The surface this minibinder covers belongs to a MarR family transcriptional regulator from Roseococcus. It consists of a pair of strands, the basic loop between them, and parts of the neighbouring helices.

Target sequence: MDVHMHHMARKPLTADNAADACTAIRMECLAFAARRTANLISRAYAARLAPFGLEPSQFGVLIVVATGEADSARELADRLGIERSTLTRNLTRLLDAGLLVGVPGKGRRITYRLTATGRARLAEALPAWQEAQNAMQAQLRPGVADAARSSLEELRGAALELINAG

Starting binder, 81 residues: NGVLTEEEIREIFNEFRRRAAAHGPIPASVQAEMEEIAEMFLEAAASDDDDDDDDDDDMTAEQHMRRPLNIILRRHIEAQQ

Binder helices 2 and 3 lie against the strand carrying target Val101, Val103 and Pro104, while the aspartate-rich loop joining them runs past target Lys106, Arg108 and Arg109. All structures and outcomes here are computed, with nothing measured in the lab. Each variant is made from the best design so far, the template, and compared with it.

## Positions 57 and 61

The variant with Asp57 to Trp and Ala61 to Tyr is one to drop, as it is predicted to bind worse. In the binder loop, Trp57 leaves target Ile110 for Thr88, Leu91 and Leu95. On helix 3, Ala61 only grazes target Pro104, whereas Tyr61 rests against Pro104, Arg108 and Ile110 and hydrogen-bonds to the Arg108 backbone. These richer contacts do not explain the decline.

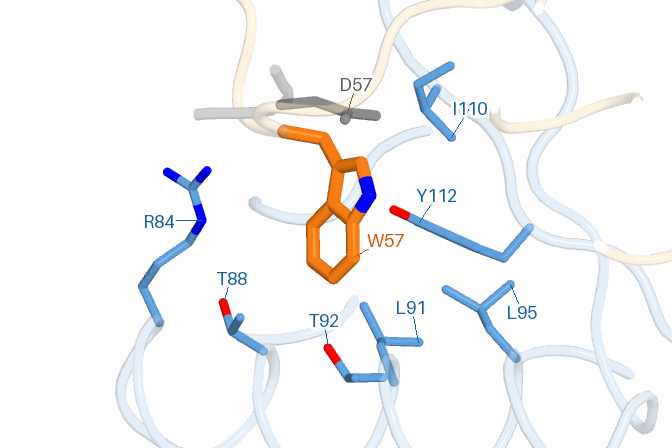
Asp57 to Trp near target Thr88, Leu91, Leu95 and Ile110, with the old side chain gray, the new one orange and target residues blue. Only one of the repeated predictions is pictured each time, with dashes for its possible hydrogen bonds; the text follows the consensus of the predictions, so the two can differ.

## Positions 36 and 53

With Glu36 to Phe and Asp53 to Ile installed, the design is expected to be a far inferior binder. Glu36, on helix 2, forms a salt bridge with target Arg119, which the uncharged ring gives up to lie against Leu114 and Thr115. Loop position 53 remains marginal. Binder Met40 and Phe41 also lose target Val101, and Ala44 loses Pro104, suggesting that helix 2 is less well seated.

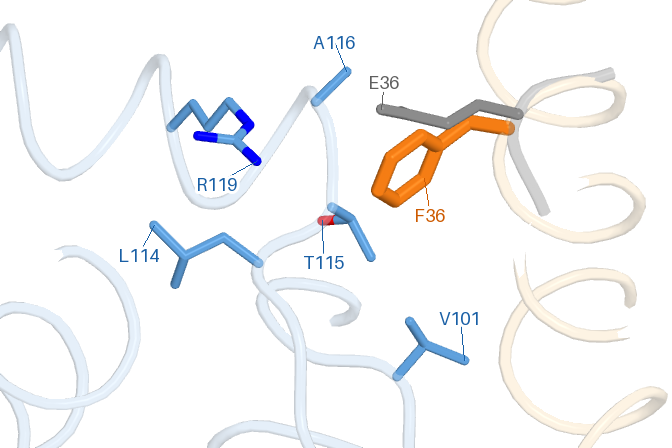
Glu36 to Phe, with target Leu114, Thr115 and Arg119.

## Positions 11 and 41

Relative to the template, Glu11 to Ala with Phe41 to His gives a poorer predicted binder. Position 11, on helix 1, has no steady target contact either way. Phe41, on helix 2, covers target Val101, Val103 and Pro104. Histidine keeps only Val103 and adds a hydrogen bond to the Gly102 backbone, probably a poor return for uncovering a nonpolar patch.

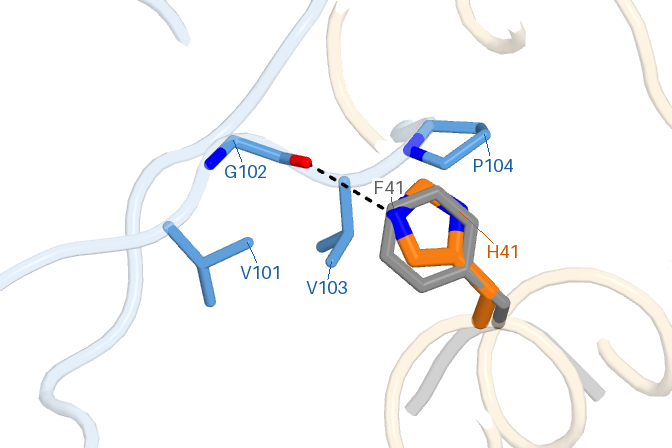
Phe41 to His beside target Val101, Gly102, Val103 and Pro104.

## Positions 41, 49 and 75

Together, Phe41 to Val, Asp49 to Val and Arg75 to Lys make the modelled interaction far weaker. The binder can no longer be placed reliably, so there are no new contacts to read. In the template, Arg75 on helix 3 hydrogen-bonds to target Thr117, and loop residue Asp49 just brushes Arg108. Removing the large ring at 41 is a plausible cause, though the three mutations cannot be separated.

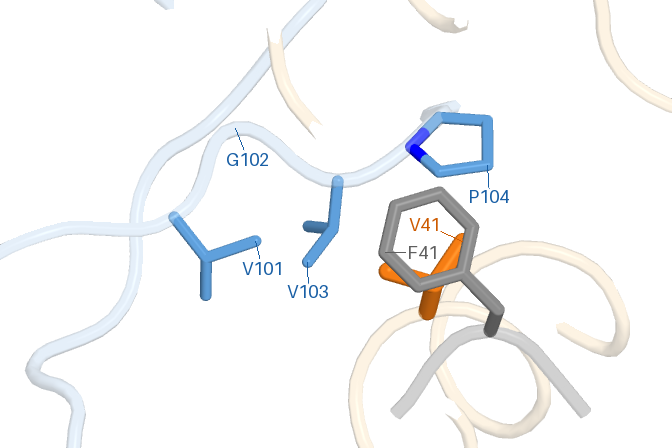
Phe41 to Val, with target Val101, Val103 and Pro104.

## Positions 33, 64 and 75

Where Glu33 to Val, His64 to Leu and Arg75 to Tyr are made, predicted affinity falls sharply. Glu33 and Arg75 hydrogen-bond to target Thr117 from helices 2 and 3, and neither replacement holds any steady contact. Leu64, on helix 3, keeps target Ile110 and trades Gly102 for Pro104. Binder Ile37 and Ile71 also lose target Val101 and Gly98, respectively, as though releasing Thr117 loosens both helices.

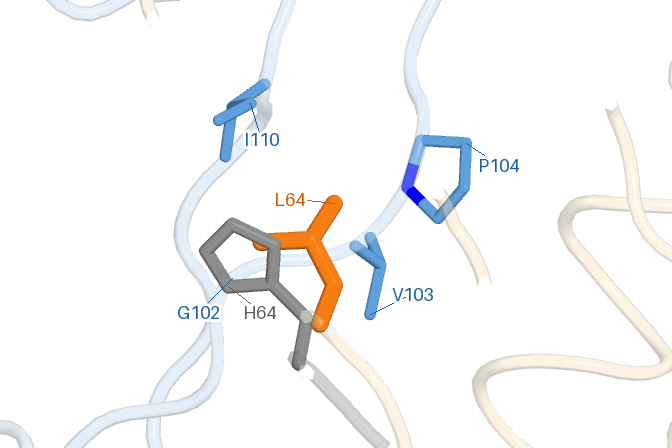
His64 to Leu near target Gly102, Pro104 and Ile110.

## Positions 37, 44 and 52

The variant combining Ile37 to Val, Ala44 to Gly and Asp52 to Ala is computed to bind far worse and is set aside. On helix 2, Val37 no longer reaches target Val101, and Gly44 scarcely meets Pro104. Loop position 52 stays peripheral, while both hydrogen bonds to target Thr117 disappear. The fit seems to leave little room for trimming, and glycine may also destabilize the helix.

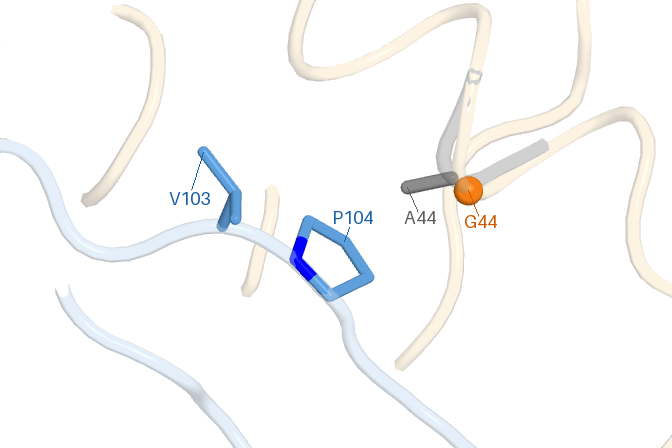
Ala44 to Gly beside target Val103 and Pro104.

## Positions 36 and 54

With Glu36 to Tyr and Asp54 to Tyr in place, the design should be an inferior binder, by prediction. Tyr36 leans on target Thr115 and hydrogen-bonds to Arg119, but a neutral hydroxyl probably cannot substitute for the charge pair. In the loop, Tyr54 only skims target Arg74 and Arg108, so another negative charge goes with little in return.

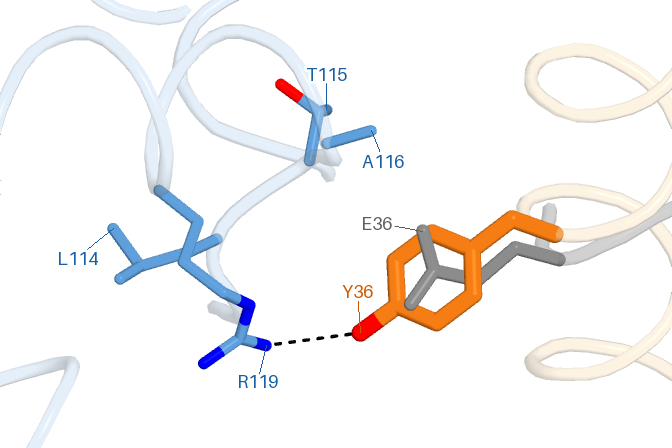
Glu36 to Tyr, with target Thr115 and Arg119.

## Positions 51, 53 and 54

Relative to the template, Asp51 to Gly, Asp53 to Glu and Asp54 to Pro make a better predicted binder. All three lie in the loop. Where Asp53 only brushed target Gly107 and Arg108, Glu53 forms a salt bridge with Arg109. Gly51 comes lightly against target Gly107 and Arg108, and Pro54, like its predecessor, just grazes Arg108. Glycine permits unusual backbone angles and proline restricts them, so the pair may help aim the acid between them. This variant becomes the template.

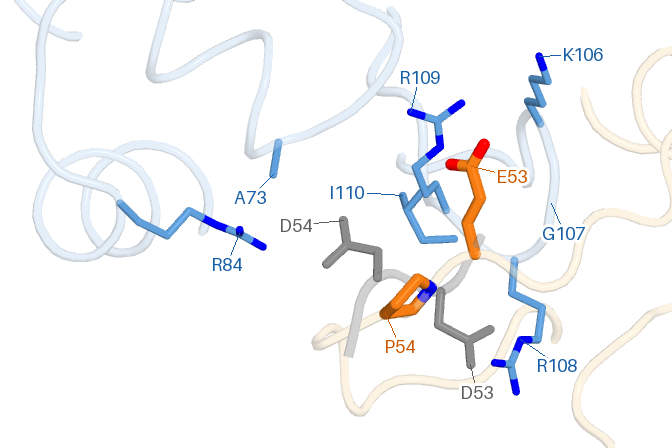
Asp53 to Glu and Asp54 to Pro near target Gly107, Arg108 and Arg109.

## Positions 36 and 53 again

Glu36 to Asp with Glu53 to Asp makes the predicted interaction neither stronger nor weaker. Asp36 retains the salt bridge to target Arg119 and the template's hydrogen bond to the Ala116 backbone. Asp53 keeps the bridge to target Arg109 and adds a main-chain hydrogen bond with Gly107. Charge appears to matter more than length here. Since the original Asp53 made no such bridge, the reshaped loop probably enables it. The template stays, with both glutamates.

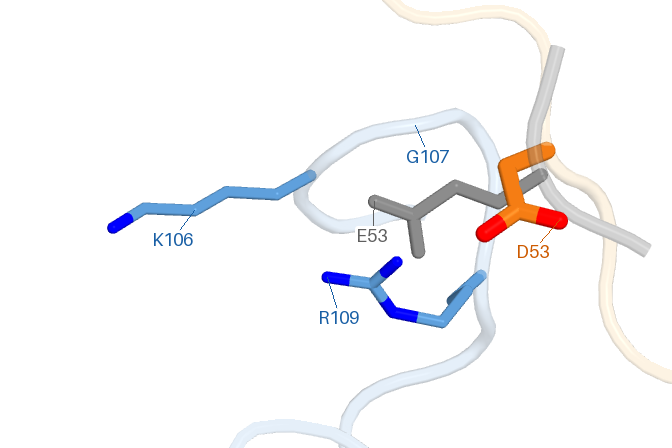
Glu53 to Asp, with target Gly107 and Arg109.

## Positions 49 and 68

Where Asp49 to Glu and Pro68 to Asn are introduced, computed affinity slips. Loop residue Asp49 rests against target Lys106 in this template, but Glu49 finds no steady partner. On helix 3, Asn68 keeps the proline's contact with target Val101 and adds a hydrogen bond to the Leu100 backbone. The cost may lie in the lost loop contact, or in placing a polar amide against a valine.

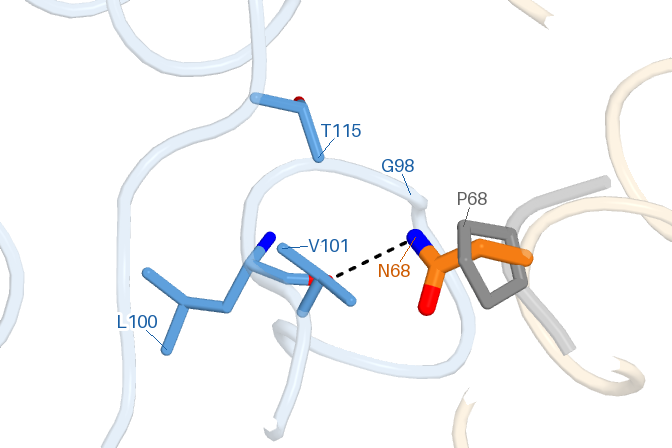
Pro68 to Asn beside target Leu100 and Val101.

## Positions 33 and 53

The variant carrying Glu33 to Arg and Glu53 to Gln is predicted to bind worse and is dropped. Arg33 hardly reaches target Thr117, and binder Arg75 loses its hydrogen bond there too. Gln53, similar in size to glutamate but neutral, gives up the bridge to target Arg109 and only brushes Arg108. Both mutations make the binder less negative, which probably suits this arginine-rich surface poorly.

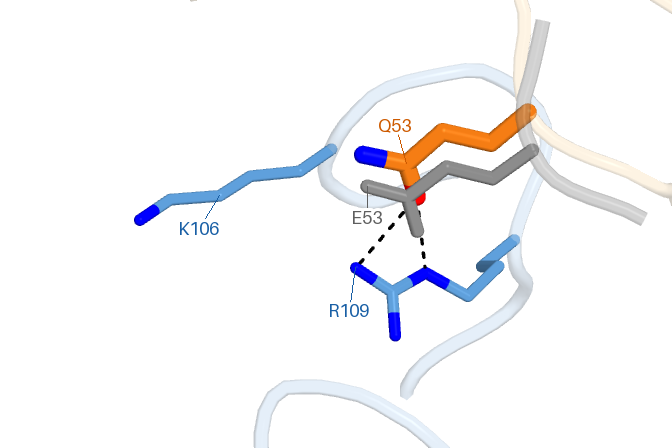
Glu53 to Gln near target Lys106 and Arg109.

## Positions 41 and 54

With Phe41 to Glu and Pro54 to Ala installed, the design is expected to be a far inferior binder. No dependable binding arrangement emerges. A carboxylate would be costly to bury against target Val101, Val103 and Pro104, where the ring sat. Pro54 makes only a glancing contact with target Arg108, although replacing it could also slacken the loop.

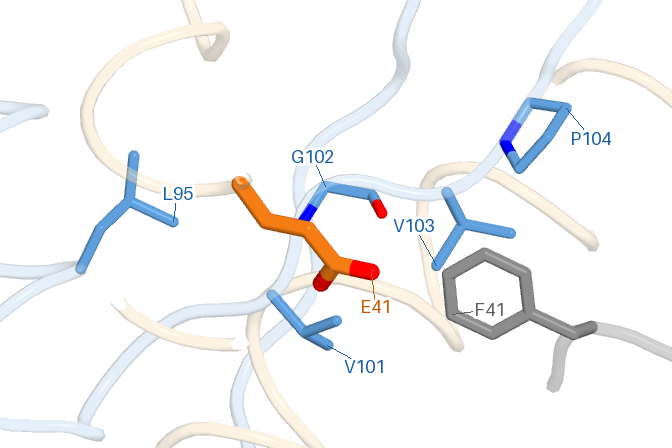
Phe41 to Glu, with the variant laid onto the earlier design's pose, beside target Val101, Val103 and Pro104.

## Positions 28 and 47

Relative to the template, Ala28 to Pro with Ser47 to Ala yields a better predicted binder. Position 28 makes no steady target contact before or after, but it lies at the start of helix 2, where proline is often comfortable. Ser47, just beyond that helix, has no steady contact either, whereas Ala47 forms a backbone hydrogen bond to target Lys106. Binder Ala45 does likewise, Val3 settles against target Gly105, and Glu53 gains a salt bridge with target Arg74. The benefit probably comes through backbone positioning, and both mutations pass into the new template.

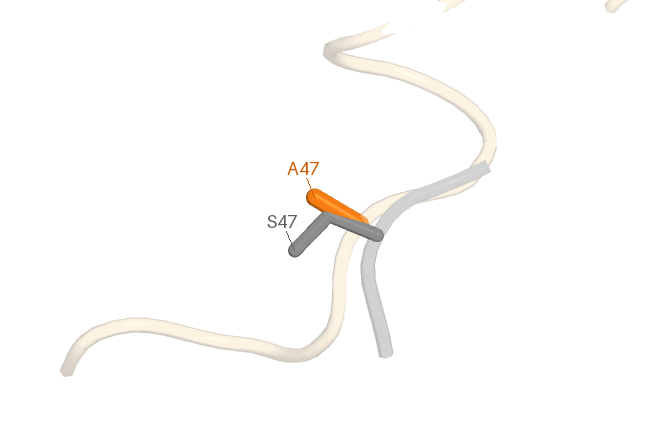
Ser47 to Ala, with no target residue close enough to be drawn.

## Positions 39, 67 and 71

Glu39 to Asp, Arg67 to Tyr and Ile71 to Val together weaken the modelled interaction. Position 39, on helix 2, has no steady partner either way. On helix 3, Tyr67 keeps the arginine's contact with target Leu95 and adds packing and a hydrogen bond with Asp96, while the smaller Val71 holds Asp96 but loses Gly98. Farther off, binder Ala45 loses target Lys106 and Glu53 loses Arg109, which may outweigh the local gain.

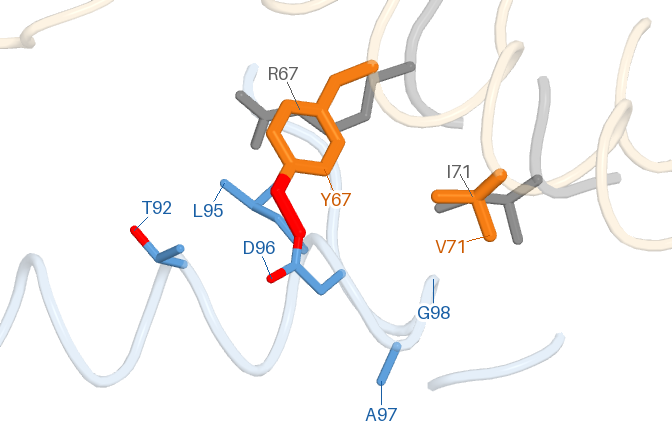
Arg67 to Tyr and Ile71 to Val, with target Leu95, Asp96 and Gly98.

## Positions 29 and 67

Where Ser29 to Glu and Arg67 to Tyr are combined, predicted affinity drops steeply. Position 29, on helix 2, stays clear of the target, and Tyr67 again engages target Leu95 and Asp96. However, binder Phe41 loses target Val101, and both Ala45 and Ala47 lose their bonds to Lys106. Tyr67 may shift the whole binder, but it is never tested alone.

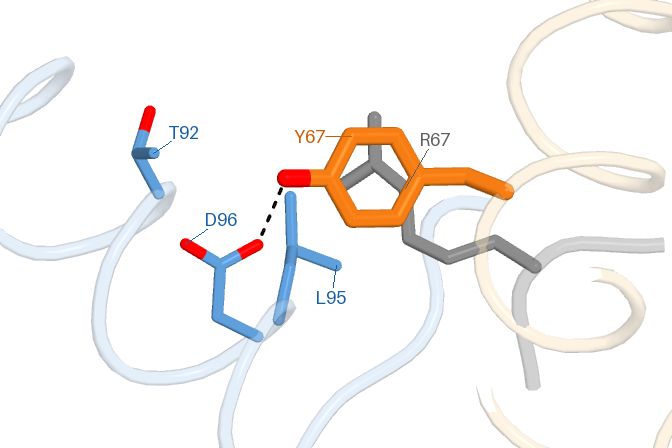
Arg67 to Tyr beside target Leu95 and Asp96.

## Positions 36, 49 and 50

The variant with Glu36 to Tyr, Asp49 to Tyr and Asp50 to Tyr is computed to bind far worse and is discarded. Tyr36 again exchanges the salt bridge with target Arg119 for a hydrogen bond, and loses the Ala116 backbone. In the loop, Tyr49 spreads over target Pro104, Gly105 and Lys106, where aspartate made only light contact, but Tyr50 loses Arg109. Binder Val3 and Ala45 also let go of the target loop. The added aromatic surface apparently cannot repay the loss of three acids.

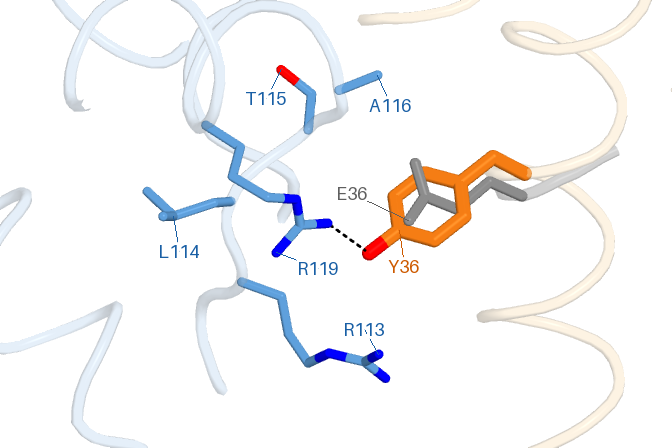
Glu36 to Tyr, with target Thr115, Ala116 and Arg119.

## What this target wants

The best design overall, with a confidently predicted interface, carries Ala28 to Pro, Ser47 to Ala, Asp51 to Gly, Asp53 to Glu and Asp54 to Pro.

Final sequence: NGVLTEEEIREIFNEFRRRAAAHGPIPPSVQAEMEEIAEMFLEAAAADDDGDEPDDDDMTAEQHMRRPLNIILRRHIEAQQ

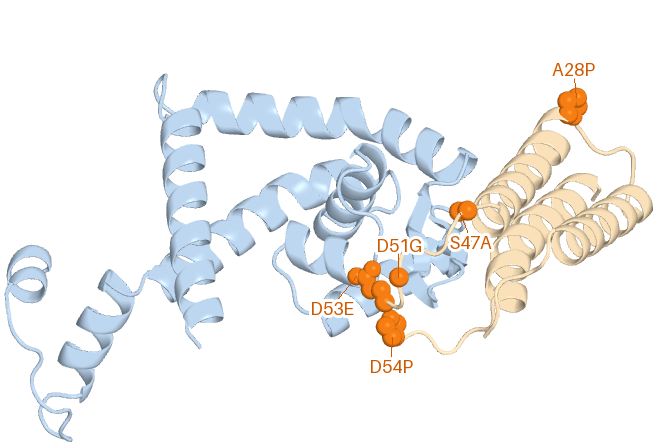
The final complex, with the target pale blue, the binder pale orange and the side chains that differ from the start as orange spheres.

The predictions favor a nonpolar centre over target Val101, Val103 and Pro104, built from binder Phe41 with Ile37, Met40 and Pro68. Beside it, binder Ile71 covers target Asp96 and Gly98, and binder Glu33 and Arg75 hydrogen-bond to target Thr117.

Around that centre, they favor acids facing the target's arginines: Glu or Asp at binder position 36 for Arg119, and at 53 for Arg109. In the final model, binder Glu43, Asp52 and Asp56 also pair with target Arg113, Arg108 and Arg84, respectively, and Glu53 reaches Arg74. Backbone shape appears to count too, with glycine and proline around position 53 and with Ala45 and Ala47 bonding to target Lys106.

Since mutations always come in groups, single-position preferences remain inferences. With that caution, the predictions argue against shrinking the nonpolar centre or making it polar, releasing target Thr117, and replacing acids or Arg67 with aromatic rings, even when the rings add contacts of their own.